The target is a bacterial nucleotidyltransferase: MKLTLQDVVRVVKDNETEIRKFGVQEVYIFGSVARGDSTSSSDVDIFVEFGPSGCDFFTLYDLEKFLEQKLQTRVDVGTKRALHPLLKDKIMREAVRVA

The starting design is a 68-residue minibinder: MSEEERPLAEWVRQIDQMLAEYFEQIVDRFKKNPGISPEEKLELIRYKIRLMKRFYRLQEKVLEEINQ

Backbone model:
């Protein structure tokens, strides 16, 4: 089954309270879903911003599993902190902020 | 190290530090929770490997941007 940008936005907004409980302050969709060229085999690319304290490994693991459960497909969750400035600019130009 | 390579080397070091911290968190969790199932242990290790691959792909993309 192919997910559209609207599908992913709806799921994120419907679960915003739970997503924020992980410490997430901002959510962005990027990659093939944001460009509109995803396939049924595409991962959903999401990156998030946490507060100044960041997050630990288990928070990332649990958040990624939560989103995979809600979207029923593979999700790659990354953080803005892990992005080199050269890539951050390119990703931010295509990214859609949802929360 | 050239001026262009200085920021990249620092970013690579930061990523390596993050991966090392994540590994220590996993070790600490296994030590504190000896009842964790072998299945859950494997899932956490697989996820760590996925993160490592993701970070290394990002490093390769940065090198491509610099070389263009």
């Amino acid at each position: 089954m192919k997910l559209t940008l609207q599908d992913v936005v709806r799921v994120v907004k419907d679960n915003e309270t739970e997503i924020r409980k992980f410490g997430v302050q901002e959510v962005y969709i990027f990659g093939s879903v944001a460009r509109g060229d995803s396939t049924s085999s595409s991962d959903v690319d999401i990156f998030v911003e946490f507060g100044p304290s960041g997050c630990d490994f288990f928070t990332l693991y649990d958040l990624e599993k939560f989103l995979e459960q809600k979207l029923q497909t593979r999700v790659d969750v990354g953080t803005k902190r892990a992005l080199h400035p050269l890539l951050k600019d390119k990703i931010m130009r295509e990214a859609v902020r949802v929360a | 190290m050239s001026e262009e390579e200085r920021p990249l080397a620092e970013w690579v070091r930061q990523i390596d530090q993050m991966l090392a911290e994540y590994f220590e968190q996993i070790v600490d969790r296994f030590k504190k929770n000896p009842g964790i199932s072998p299945e859950e242990k494997l899932e956490l290790i697989r996820y760590k490997i996925r993160l490592m691959k993701r970070f290394y792909r990002l490093q390769e993309k940065v090198l491509e941007e610099i070389n263009q």

All structures and outcomes here are computed, with each effect judged by comparing predicted interfaces rather than by measurement.

We begin with a variant that changes the binder's first helix with E4→K and Q14→E, and its second with E43→D and K48→F. The modelled interaction gets stronger. E14 forms a salt bridge with target R81, where glutamine had no lasting contact. D43 keeps the hydrogen bond to target Y61 and rests against its ring, but gives up a salt bridge to target K65. F48 meets target F57 as lysine did, now with an aromatic side chain, while position 4 stays clear of the target. We cannot divide the credit, and all four changes enter the baseline, our best design so far.

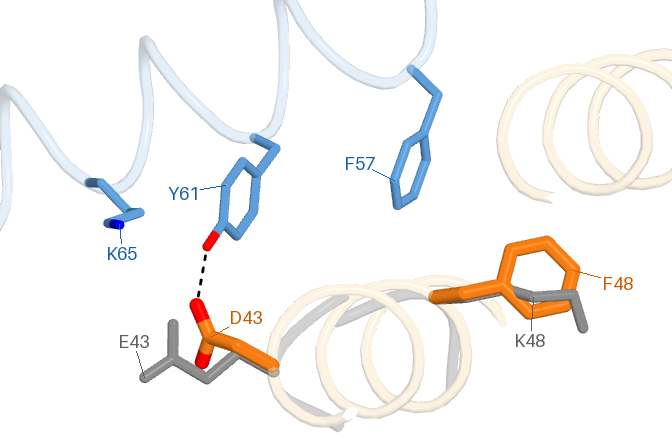
E43→D and K48→F near target F57, Y61 and K65, with old side chains in gray, new ones in orange and target residues in blue. Dashes in these pictures mark polar contacts in a single prediction; a bond that most other predictions lack is treated as absent in the text.

Next comes L44→P, in the binder's second helix, and the predicted interaction stays about the same. Proline lies against target F58 and Y61 just as leucine did. It usually strains a helix, so the tolerance may reflect the preserved nonpolar contact. The baseline keeps leucine.

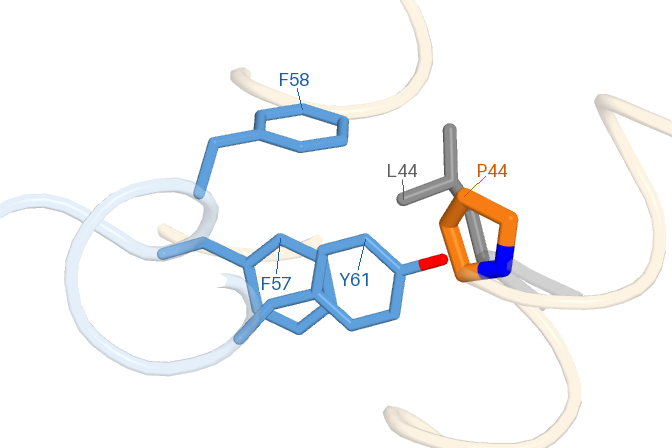
L44→P beside target F57, F58 and Y61.

Pairing R29→I in the first helix with Y47→W in the second brings a large predicted loss. I29 still touches target F58. W47 retains the tyrosine's contacts with target F57, L60, Y61 and E64, and even adds a hydrogen bond to E64. These contacts do not explain the loss, and either change could be responsible. Neither is kept.

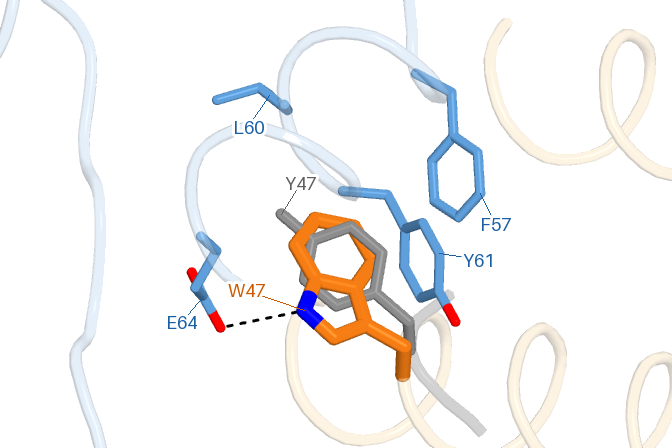
Y47→W among target F57, L60, Y61 and E64.

With K4→W and R57→H, the modelled interaction hardly moves. Binder position 4 makes no lasting contact as either residue. Binder R57, in the second helix, only grazes target D76, and histidine lets that contact go. Both positions seem peripheral in this variant, and the baseline stands.

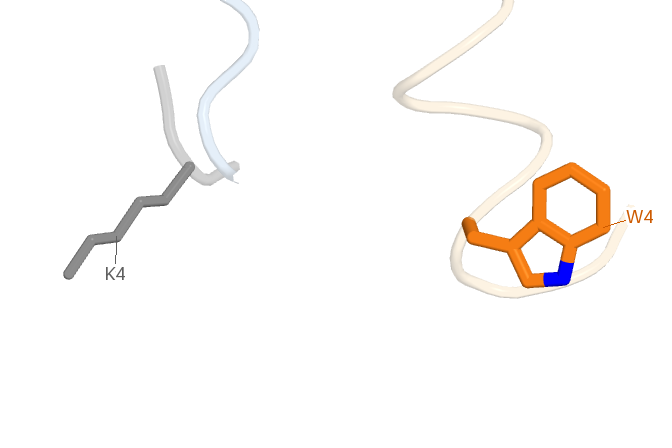
K4→W, with the old binder overlaid on the new pose and no target residue near enough to draw.

E3→Q, near the binder's N terminus, is computed to be neutral. Glutamate has no stable partner, and glutamine merely brushes target P85. Removing a charge so far out on the edge appears to matter little, so we keep E3.

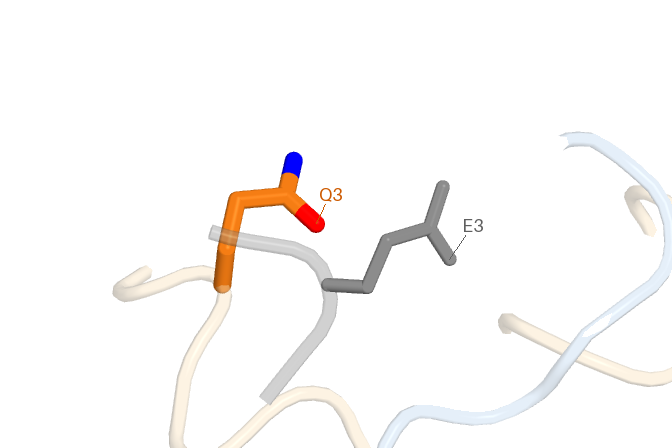
E3→Q, with the old binder superimposed on the new pose and no target residue close enough to show.

Now we combine R6→E in the first helix with F48→H, R50→W and E65→K in the second. The modelled interaction gets much weaker. Binder R50 had salt bridges to target E64 and E68, despite sitting near the like charge of target R74; tryptophan only leans on E64. Reversing the charge at binder position 65 removes a salt bridge to target K90. H48 still meets target F57, though with a more polar ring, and position 6 remains out of contact. The broken charge pairs are a plausible cause, but no change is isolated, and all are dropped.

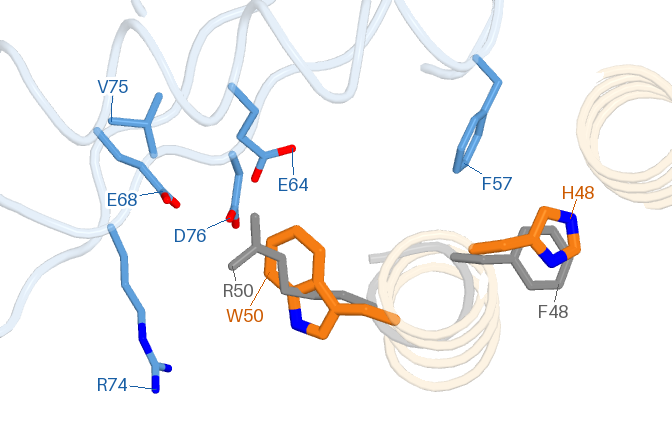
R50→W and F48→H, with target F57, E64, E68, R74, V75 and D76.

Two first-helix changes, P7→L and I15→R, give a predicted gain. L7 lightly touches target H84 and P85, which proline did not, while R15 gives up the isoleucine's contact with target A82. Nearby, the backbone of binder L8 gains a hydrogen bond to target H84, and at the other end of the chain, binder I66 reaches target L86. Replacing proline may let the helix settle better against this target loop, although we cannot separate the two changes. Both join the baseline.

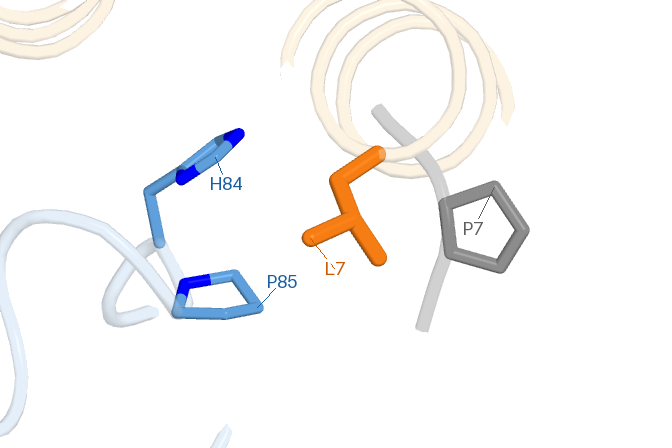
P7→L next to target H84 and P85.

The combination of R29→F and D43→H is computed to be unfavorable. F29 lies against target F58, as arginine did. H43, however, barely reaches target Y61, where aspartate offered both close contact and a hydrogen bond. Binder L8 also loses its backbone bond to target H84. The looser fit at Y61 may contribute, but position 29 could too, since both variants that replace its arginine fare worse. The baseline is unchanged.

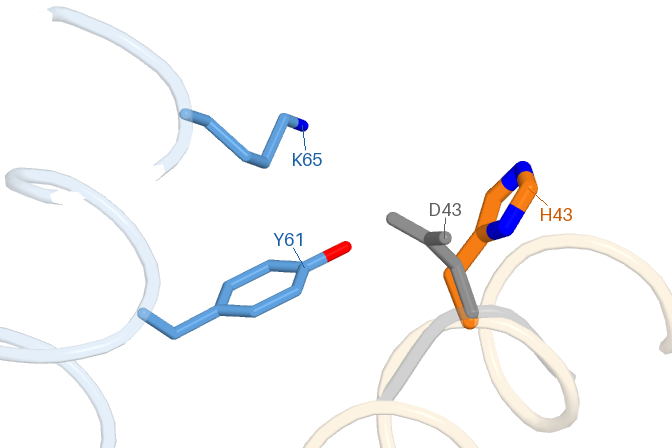
D43→H near target Y61 and K65.

W11→I, on its own in the first helix, weakens the modelled interaction. The binder's tryptophan rests against target H84 and hydrogen-bonds to the backbone of target A82. Isoleucine keeps the H84 contact but has no side-chain donor for that bond, and binder L8's bond to H84 disappears too. This site seems to suit a large ring that can also donate a hydrogen bond, so W11 stays.

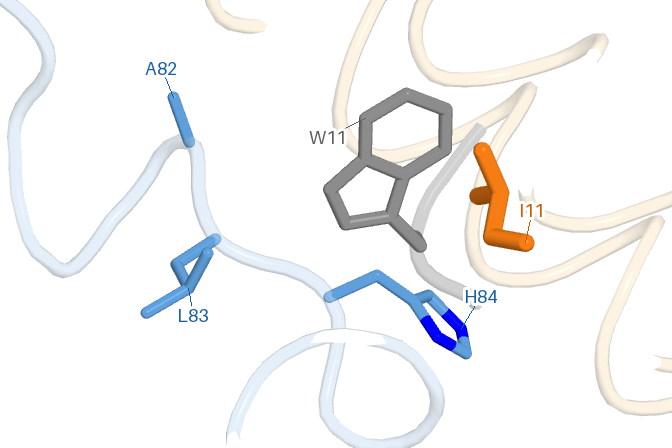
W11→I beside target A82, L83 and H84.

For V62→G, in the second helix, we see neither a predicted gain nor a loss. Valine sits against target H84 and L87, whereas glycine only skims those residues and L86. Meanwhile, binder L8, W11 and E65 pick up contacts with target H84, P85 and L86, respectively. These may offset the missing side chain and the hydrogen bonds lost from binder L8 and D43. The baseline retains valine.

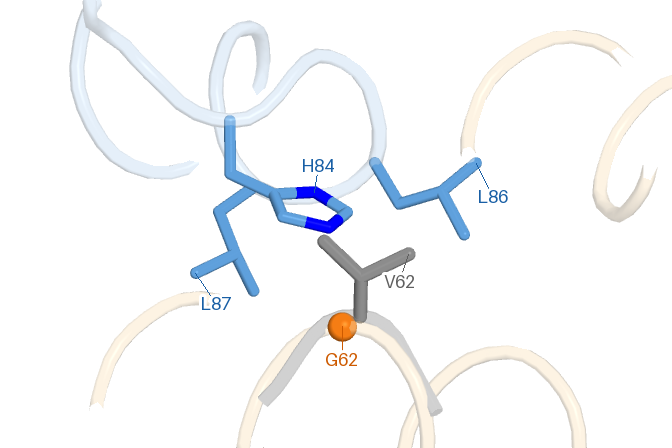
V62→G facing target H84, L86 and L87.

Back in the first helix, L8→H is computed to be favorable. Leucine bonded to target H84 only through its backbone, while histidine both hydrogen-bonds to H84 and nestles against it. Elsewhere, binder W11 gains contact with target P85 and binder E21 pairs with target R81, though binder D43 loses its bond to target Y61. A polar ring appears well suited to the target's own histidine, and H8 enters the baseline.

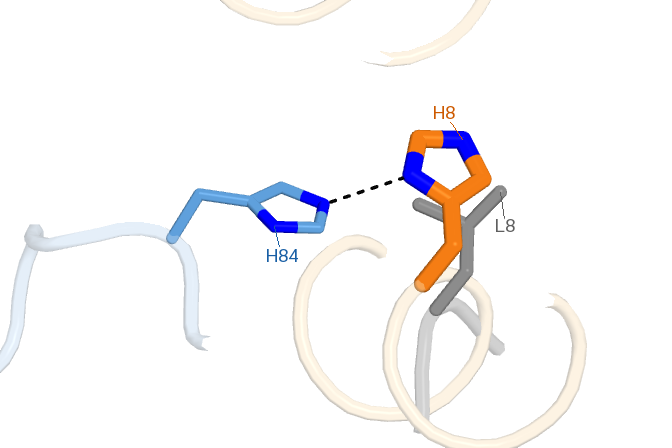
L8→H alongside target H84.

When E40→L accompanies V62→G, both in the second helix, the modelled interaction gets stronger. E40 had no lasting contact, but leucine lays its nonpolar side chain against target Y61. Neighboring binder D43 regains its hydrogen bond to Y61 and a salt bridge to target K65. G62 again trades valine's close contacts for light ones, here with target H84 and L86. Because V62→G alone was neutral on an earlier baseline, L40 is the likelier source of the gain, though it is not tested alone. We carry both forward.

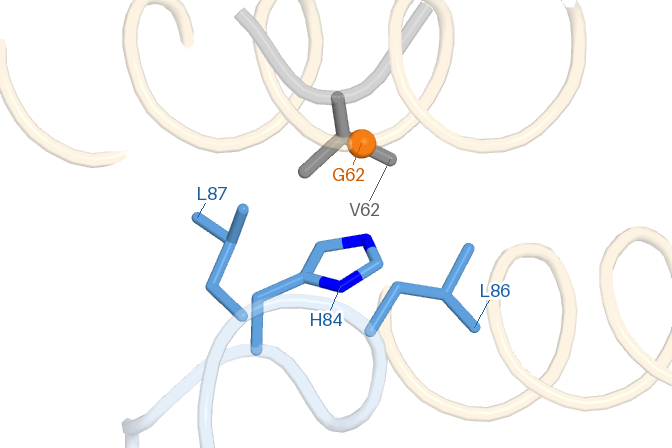
V62→G near target H84, L86 and L87.

Another variant joins Y22→R in the first helix with R54→M, L58→A and G62→L in the second. The predicted loss is large. R22 keeps contact with target F57 but loses target L60, and it brings a charge to a hydrophobic patch. M54 abandons the arginine's salt bridges to target E64 and D76, although binder R50 now pairs with D76. A58 sheds only faint contacts, and L62 adds close ones with target H84, L86 and L87. Positions 22 and 54 are the natural suspects, but the changes come together, and none is kept.

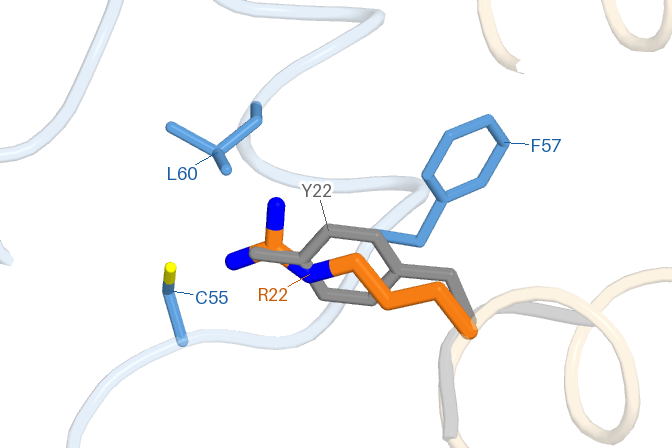
Y22→R with target C55, F57 and L60.

The single change Y47→I makes the modelled interaction weaker. The binder's tyrosine spans target F57, L60, Y61 and E64, while the shorter isoleucine reaches only F57 and Y61. Binder L51 also loses contact with F57, and binder R54 loses its salt bridge to E64. Tyrosine therefore seems to fill this site and support its neighbors. Size alone may not suffice, since the earlier variant containing W47 also fared poorly. We keep Y47.

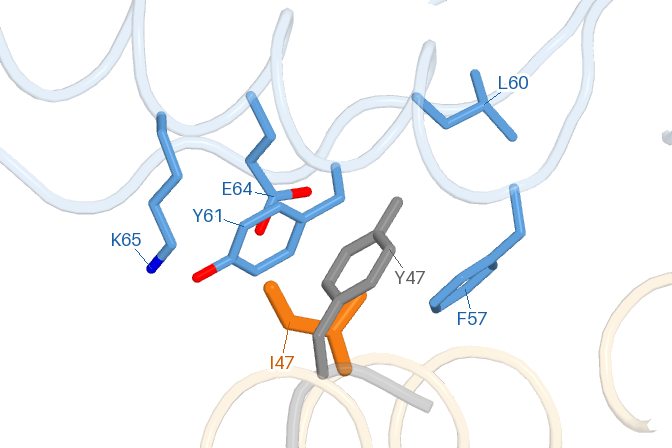
Y47→I among target F57, L60, Y61, E64 and K65.

K4→A leaves the predicted interaction essentially level. In this baseline, binder K4 does touch target L86, but alanine touches it as well. The lysine's length and charge appear unnecessary, which fits the earlier tolerance of tryptophan here. The baseline keeps K4.

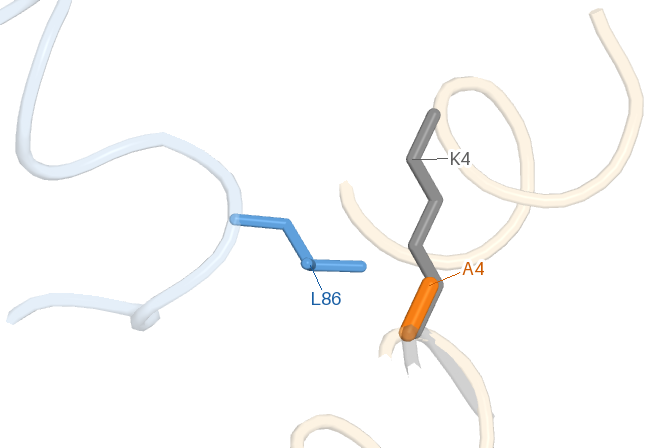
K4→A beside target L86.

Together, L44→F and R57→F in the second helix make no clear difference to the modelled interaction. F44 adds target F57 to the leucine's contacts with target F58 and Y61, but binder L40 loses its hold on Y61, perhaps cancelling any benefit. Binder position 57 stays off the target with either side chain. Neither change is adopted.

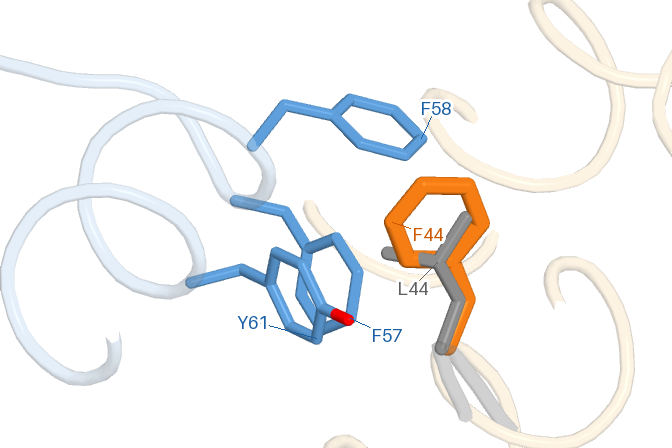
L44→F against target F57, F58 and Y61.

The best design overall is thus the baseline carrying E4→K, P7→L, L8→H, Q14→E, I15→R, E40→L, E43→D, K48→F and V62→G. Its modelled interaction is far stronger than that of the starting design, and its interface is predicted with confidence.

Its sequence is: MSEKERLHAEWVRERDQMLAEYFEQIVDRFKKNPGISPELKLDLIRYFIRLMKRFYRLQEKGLEEINQ

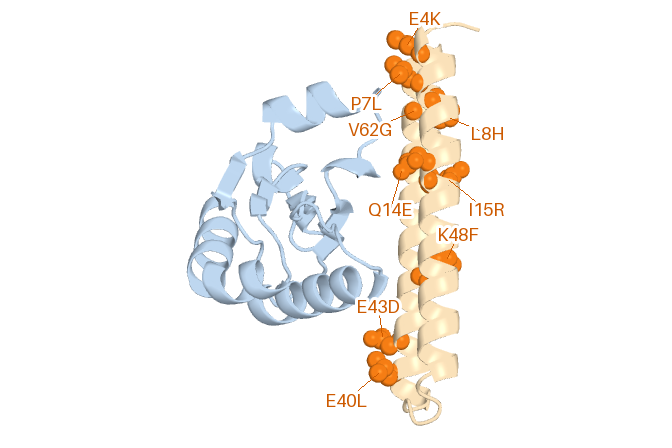
The whole final complex, with the target in pale blue, the binder in pale orange and side chains that differ from the start as orange spheres.

So what does this target want from a binder? At the helical patch of target F57, F58, L60 and Y61, the predictions favor broad aromatic and nonpolar coverage. Binder Y22, I26, L40, L44, Y47, F48 and L51 provide it, with the most direct evidence for tyrosine at 47. Around the rim, the favored design sets binder R29 against target F58 and uses D43 to engage target Y61 and K65.

At the target loop from L83 to L86, and at A82 just before it, the predictions favor rings that can also hydrogen-bond. Binder H8 and W11 fill that role, each supported by a single-change variant, while binder L7 and I66 add nonpolar contact alongside.

The predictions also favor complementary charges, with binder R50 and R54 facing target E64, R54 reaching target D76, and binder E14 facing target R81. That evidence comes from combined changes, so it is less certain.

Binder positions 3, 4, 44 and 57 tolerate the substitutions tried, and position 62 can do without a side chain. What the predictions disfavor is shrinking W11 or Y47 to isoleucine and, more tentatively, replacing R29, putting a charge at position 22, or removing the arginines that face the target's acidic residues.